# Mutations in a minibinder against a DUF429 domain-containing protein

The target was a DUF429 domain-containing protein from Thermoprotei.

Target sequence: MIFCGLDLAVKKEDVLVKIIDVNLYHKIIKIFECKDLIKLVNEIMDCDVLAIDSPFSLSIGYRSVDKEMIKEGFRVFPPNFIKDLVKKNLNLLDLLKEKGFKGSIVETHPRSSEKASKIDREMIMRVINHPLSRDEADAFLCALTAIAFKKRISKMFKAEDGEIHILSDQAFSLLNQFVNKKIIIERFRC

Starting minibinder: MNFEAFTDDELYQAFAERGAVGPFGEEDLEDLAYLVDKSRDDDSPEGNAILSIAQILLRRVREAQ

This is the structural model for those sequences.
Amino acid sequence: MIFCGLDLAVKKEDVLVKIIDVNLYHKIIKIFECKDLIKLVNEIMDCDVLAIDSPFSLSIGYRSVDKEMIKEGFRVFPPNFIKDLVKKNLNLLDLLKEKGFKGSIVETHPRSSEKASKIDREMIMRVINHPLSRDEADAFLCALTAIAFKKRISKMFKAEDGEIHILSDQAFSLLNQFVNKKIIIERFRC
Amino acid sequence: MNFEAFTDDELYQAFAERGAVGPFGEEDLEDLAYLVDKSRDDDSPEGNAILSIAQILLRRVREAQ
């Protein structure tokens, strides 16, 4: 299975992280920095689960699903605060639908994942023994959330207007999948 | 609008008028930095206001440490 995390941006490169289990002893982590939305869509097509760090709908003020997160002490901002990013995400989702993407797609929030799981950028870099930028670490957290979603150990917030998954305190078990494995990091531009 | 002249409470109110709620403290540093990063490229007057408020709050919270 291929688990994918996407950190979207408007004027800088989008970051896609793929986590691929090859066998009991090897993992591949593919890191893509994409300027071209069509090439990004093409790279996403083989993902079994895609977790995206962006709201899936526009809203002025908080969505009902945002309020569910706020009730539990997470700090989120309304979609109108990042309107251009949300519009790009909606275009991406439309392109994936047009191209026949068959995987699961979930909305996530890596800042809240860090708070809930205590997994941060420094810990990830130590576990995979490889440097990551902040954007790459965010995309990696999204990819971990895709795994947690599949394993049914993500923390879910659901309301009439959306469903958001983040890492929970159970997420440390996901890092154990990297211990005593050969981790191959591959970097691409698109 | 000169958001640098606003008190923290006035900045919180400016965010509240735009749909977000303060107050903001040390525990919100990375959330504010995240917002700055994600809103930086919005060129609308509304986006520029949100970015300006976020940058000022981020700086003031950092300086209070």

All structures and changes in binding described here came from computation, not experiment.

## Trial 1: A20G

Binder Ala20, in the first loop, rested against target Pro78 and Phe81. Glycine scored above the starting design and was kept. Gly20 only grazed those residues and target Tyr62, while binder Phe15 gained contact with target Phe77 and binder Val21 lost its backbone hydrogen bond to Tyr62. A more flexible loop may have let its neighbours settle differently.

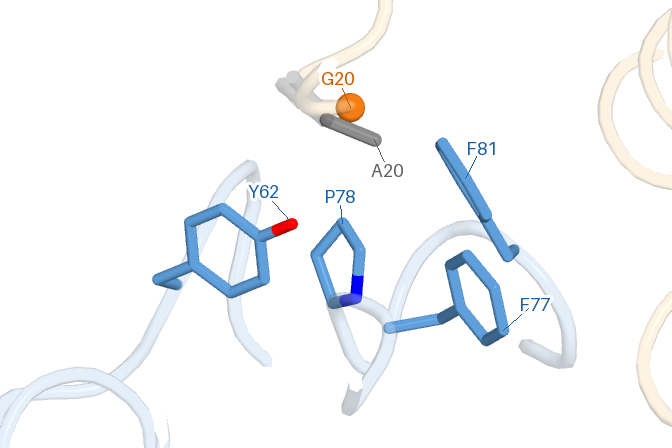
A20G near target Tyr62, Phe77, Pro78 and Phe81, with the old side chain gray, the new one orange and target residues blue. Dashes in these pictures mark polar contacts in a single prediction; the discussion ignores those that don't recur across predictions.

## Trial 2: E46G

Binder Glu46, in helix 3, hydrogen-bonded to target Asn80 and formed a salt bridge with Lys83. The mutation was predicted to weaken binding relative to the best design so far and was dropped. Gly46 made no lasting target contact, so losing the carboxylate's interactions was the likely cause.

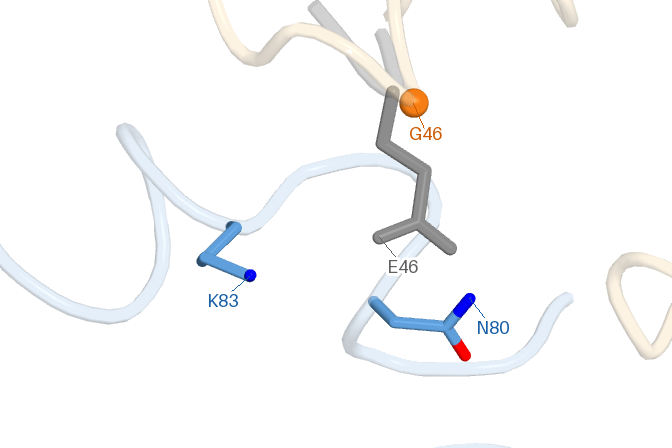
E46G with target Asn80 and Lys83.

## Trial 3: F24K, D43E, E46K

Binder Phe24 lay against target Arg75 and Phe77, Asp43 paired with target Lys11, and Glu46 with target Lys83. The variant scored far below the best design so far and was discarded. It could not be placed reliably. Lost aromatic packing and new lysines facing positive residues were plausible, but inseparable, causes.

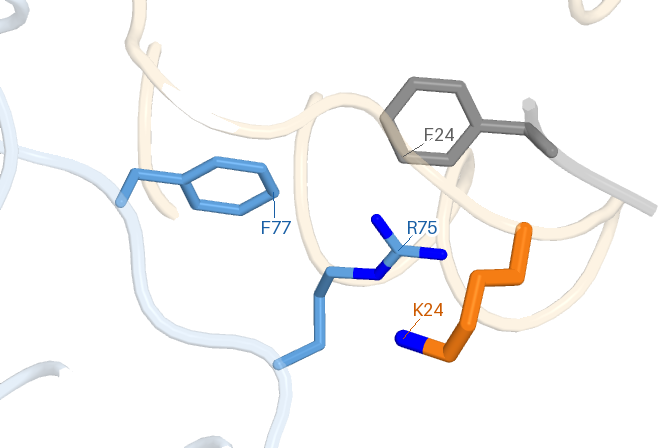
F24K overlaid on the earlier pose, with target Arg75 and Phe77.

## Trial 4: F15M, D37E, D41E

Binder Phe15 touched target Phe77 and Phe81, Asp37 paired with target Lys12, and Asp41 hydrogen-bonded to the target backbone from Val10 to Lys12. The modelled interaction got much weaker, and none of the mutations was retained. No dependable pose emerged. Removing the ring or lengthening the acids may have spoiled the fit.

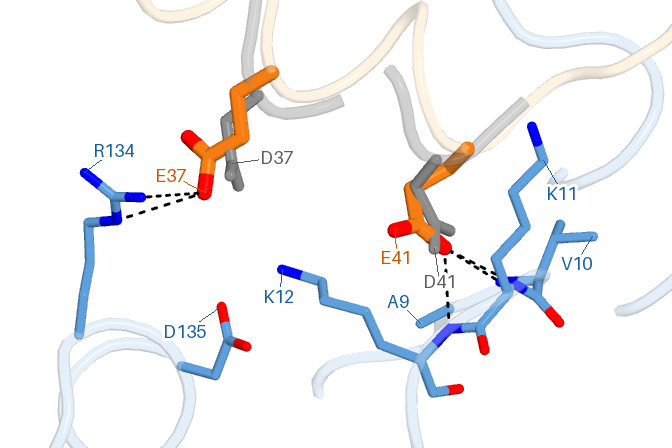
D41E and D37E with target Ala9, Val10, Lys11, Lys12, Arg134 and Asp135.

## Trial 5: D43W

Binder Asp43, in the second loop, formed a salt bridge with target Lys11 and a backbone hydrogen bond with Asp84. Tryptophan was expected to reduce affinity sharply and was rejected. The binder's placement became uncertain, perhaps because a bulky, uncharged ring had replaced the lysine's partner.

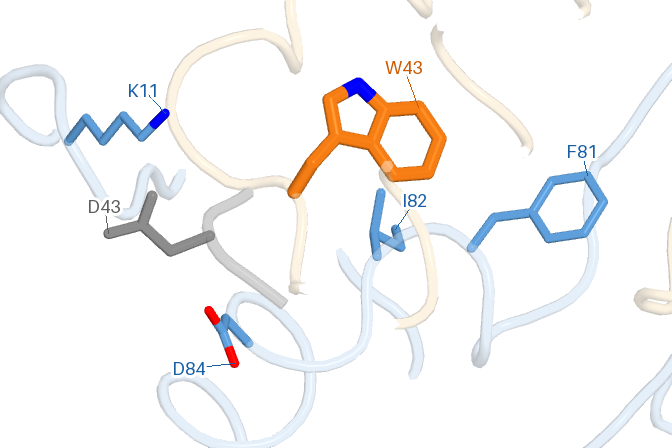
D43W superimposed on the earlier pose, with target Lys11, Phe81, Ile82 and Asp84.

## Trial 6: L35F, D37T, I50L

Binder Leu35 contacted target Phe77 and Phe81, Asp37 paired with target Lys12, and Ile50 touched Phe81. Together the mutations scored far below the best design so far and were set aside. With no trustworthy pose, reshaped hydrophobic packing and a lost salt bridge both remained possible explanations.

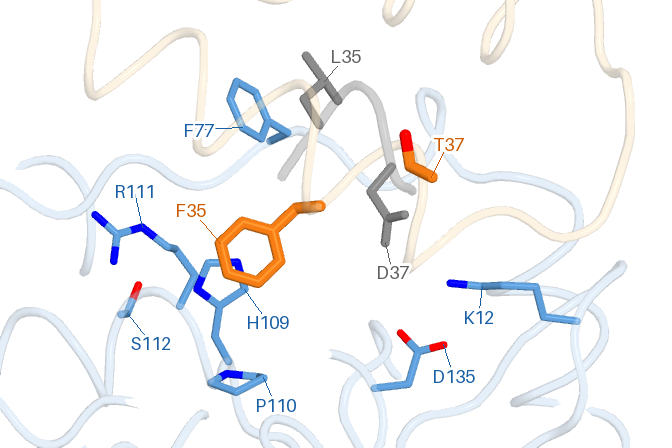
L35F and D37T on the earlier pose, with target Lys12, Phe77, His109 to Ser112, and Asp135.

## Trial 7: Y34P

Binder Tyr34, in helix 2, hydrogen-bonded to target Asp53 and leaned on His109 and Arg111. Proline was predicted to weaken binding greatly and was not kept. The complex could not be modelled with confidence. Proline lacks a backbone amide hydrogen and probably disrupted the helix.

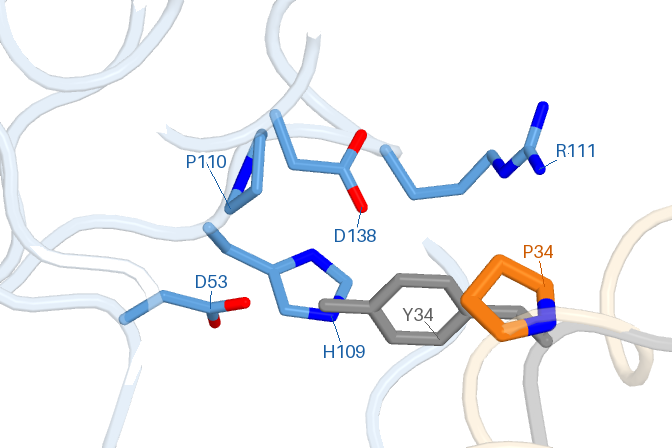
Y34P with target Asp53, His109, Pro110, Arg111 and Asp138.

## Trial 8: F15L, G20M, D31K

Binder Phe15 met target Phe77 and Phe81, Gly20 brushed target Tyr62, Pro78 and Phe81, and Asp31 formed salt bridges with target Arg111 and Lys115. The modelled interaction became far weaker, and the variant was dropped. Its pose was unresolved. Charge reversal at position 31 was a likely contributor, though it was not tested alone.

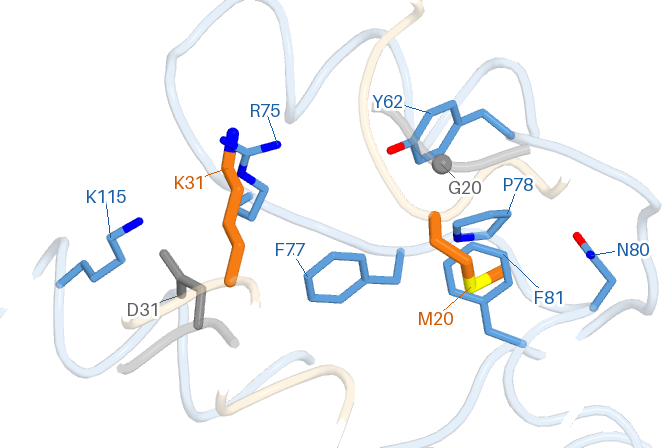
D31K and G20M on the earlier pose, with target Tyr62, Arg75, Phe77, Pro78, Asn80, Phe81 and Lys115.

## Trial 9: P23K, E30D, L35V

Binder Pro23 made a backbone hydrogen bond to target Arg75, Glu30 paired with target Arg111, and Leu35 lay against target Phe77 and Phe81. This set was expected to reduce affinity substantially and was discarded. No reliable arrangement was found. Shorter side chains may have failed to reach their partners, or the lysine may have disturbed the loop.

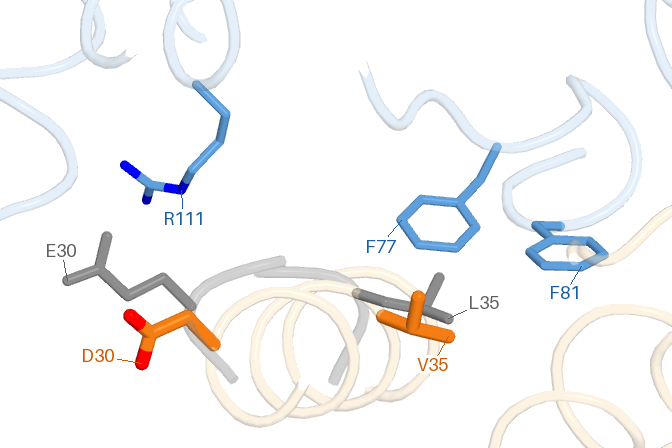
L35V and E30D with target Phe77, Phe81 and Arg111.

## Trial 10: D43K

Binder Asp43 paired with target Lys11 and bonded through its backbone to Asp84. Lysine scored below the best design so far and was rejected. Lys43 preserved the backbone bond but lost the salt bridge. As tryptophan had also scored lower, the negative charge probably mattered in this pose.

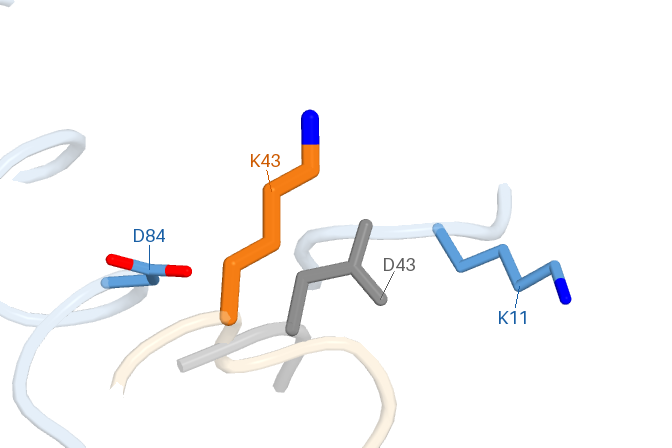
D43K with target Lys11 and Asp84.

## Trial 11: I50L

Binder Ile50, in helix 3, sat against target Phe81. Leucine alone was predicted to weaken binding severely and was not adopted. No credible pose remained to explain this, although the two isomers branch differently, suggesting a strict shape requirement. This mutation could have sufficed for the outcome of trial 6.

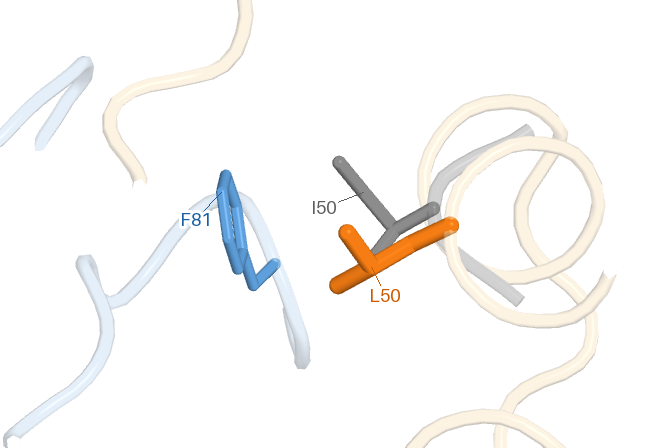
I50L with target Phe81.

## Trial 12: Y34L

Binder Tyr34 hydrogen-bonded to target Asp53 and touched His109 and Arg111. Leucine scored about level with the best design so far, which stayed in place. Leu34 retained only the Arg111 contact. The hydrogen bond thus seemed dispensable, supporting helix disruption as the explanation for proline's effect.

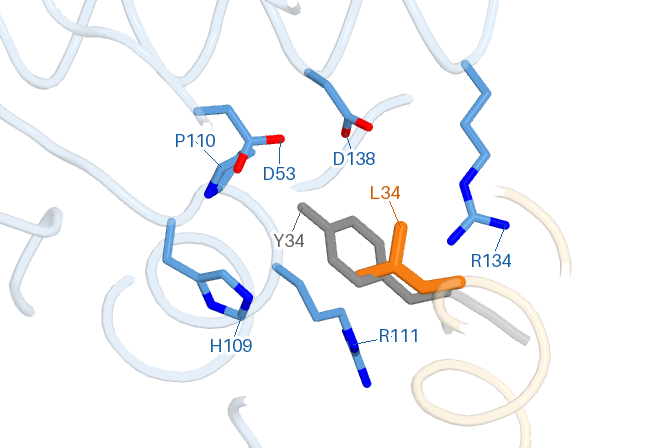
Y34L with target Asp53, His109, Pro110, Arg111, Arg134 and Asp138.

## Trial 13: E30Y

Binder Glu30, in helix 2, lay along target Arg111 and formed a salt bridge with it. Tyrosine left the modelled interaction essentially unchanged and was not carried forward. Tyr30 still touched Arg111, and binder Val21 regained its bond to target Tyr62. These contacts may have offset the lost charge pair.

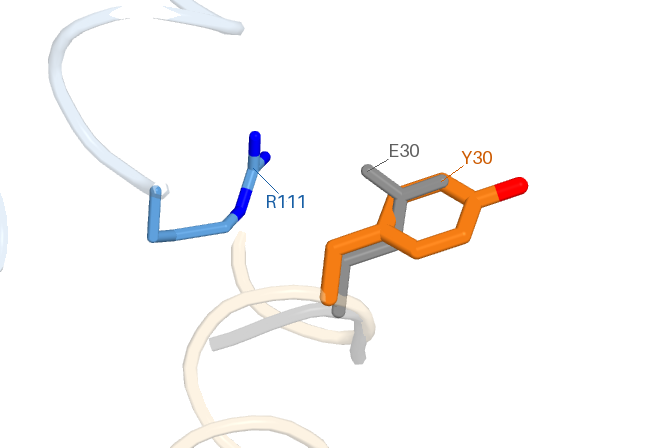
E30Y with target Arg111.

## Trial 14: E30Q, D42A, S44F

Binder Glu30 paired with target Arg111, Asp42 hydrogen-bonded to the backbone of target Lys83 and Asp84, and Ser44 made a backbone bond to Asp84. The variant scored far below the best design so far and was abandoned. It had no well-defined pose. Since position 30 had tolerated tyrosine, the loop mutations were the likelier cause.

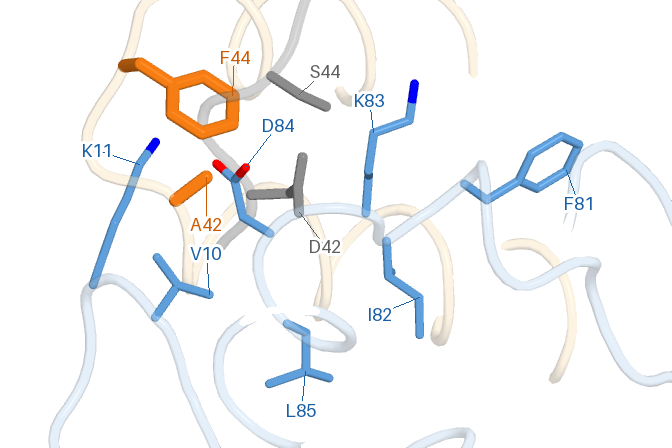
D42A and S44F on the earlier pose, with target Val10, Lys11 and Phe81 to Leu85.

## Trial 15: S44D

Binder Ser44, in the second loop, made a backbone hydrogen bond to target Asp84. Aspartate was predicted to strengthen binding greatly, and this variant became the best design so far. Asp44 formed a salt bridge with target Lys83, despite lying near the like-charged Asp84. The pose shifted: binder Asp31 reached target Arg134 and binder Leu32 met target Phe77, while binder Glu30 left Arg111. The gain probably reflected both the new charge pair and this repositioning.

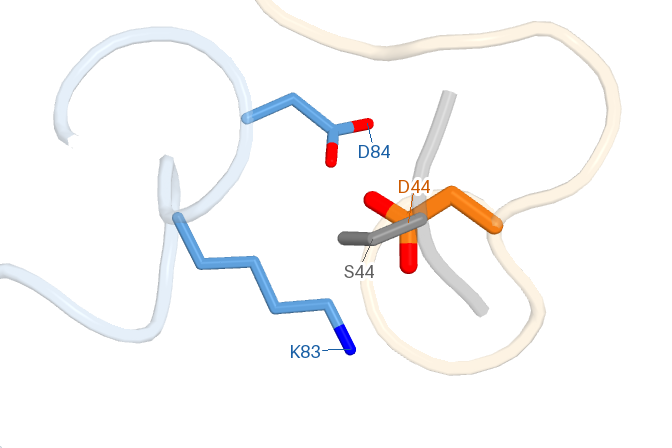
S44D with target Lys83 and Asp84.

## Trial 16: G20A, Y34H, D41E

In the shifted pose, binder Gly20 skimmed target Tyr62, Pro78 and Phe81. Binder Tyr34 touched target Arg134 and hydrogen-bonded to Lys12 and Asp135, and binder Asp41 made a backbone bond to target Asp84. The combination was expected to enhance affinity and was kept.

Restored Ala20 rested on Pro78 and Phe81, His34 held on to Arg134 and Asp135, and Glu41 added contact with target Val10. Binder Arg18 also regained target Phe81. Fuller packing may have helped, but no single mutation could be credited.

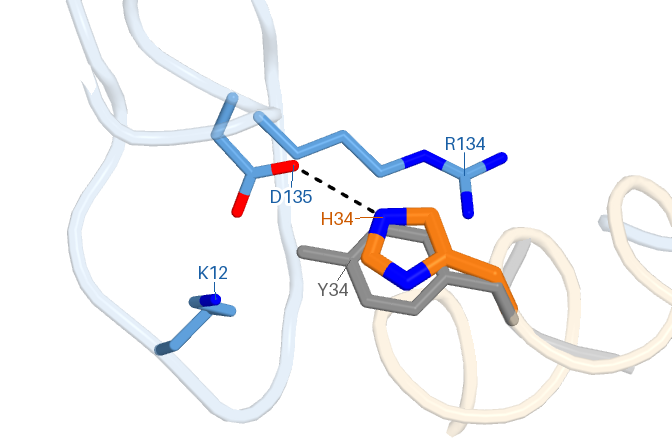
Y34H with target Lys12, Arg134 and Asp135.

## Trial 17: P23R, P45E, G47A

Binder Pro23 made a backbone hydrogen bond to target Arg75, whereas Pro45 and Gly47, in helix 3, had no persistent target contacts. The modelled interaction got stronger, and all three mutations were retained. Arg23 only brushed Arg75, Glu45 stayed clear, and Ala47 lightly touched target Phe81, while binder Glu30 gained a salt bridge with target Arg134. The mutated residues' contacts explained little; alanine in place of glycine may have steadied the helix.

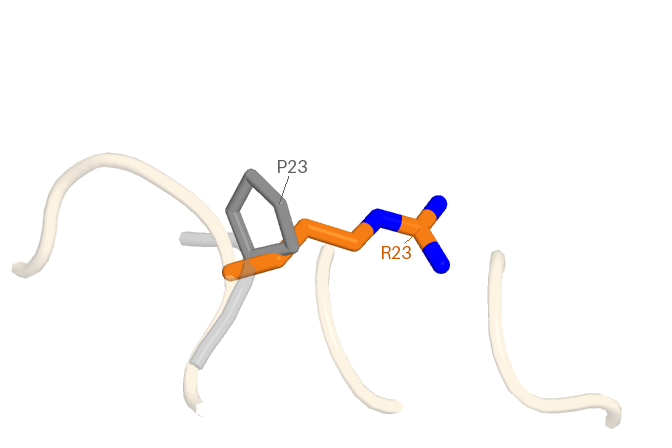
P23R, with no target residue near enough to be drawn.

## The final design and what the target favors

The best design overall came from trial 17 and scored far above the start, with a confidently predicted interface. It carried P23R, Y34H, D41E, S44D, P45E and G47A, with position 20 back at alanine.

Final minibinder: MNFEAFTDDELYQAFAERGAVGRFGEEDLEDLAHLVDKSREDDDEEANAILSIAQILLRRVREAQ

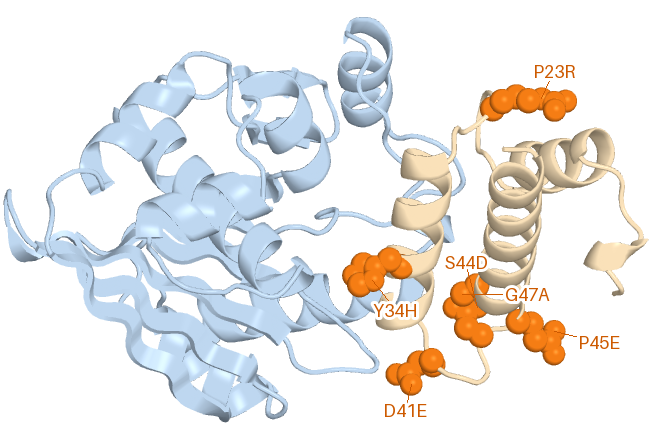
The final complex, with the target pale blue, the binder pale orange and side chains that differ from the start as orange spheres.

The predictions favored hydrophobic side chains over target Phe77, Pro78, Phe81 and Ile82, supplied by binder Phe15, Ala20, Phe24, Leu32, Leu35 and Ile50. Shape appeared especially important at position 50, where even leucine was poorly tolerated.

Around this patch, they favored acids facing the target's basic residues: Asp28 at Arg75, Glu30 and Asp31 at Arg134, Asp31 also at Arg111, and Asp42 at Lys11. Asp44, facing Lys83, gave the largest predicted gain. Binder Lys38 supplied the opposite charge to target Asp7 and Asp135. Positions 30 and 34 were more permissive, accepting tyrosine and leucine respectively in the earlier pose.

The predictions argued against proline at position 34, glycine in place of Glu46, and lysine or tryptophan in place of Asp43, although these were tested only before the pose shifted.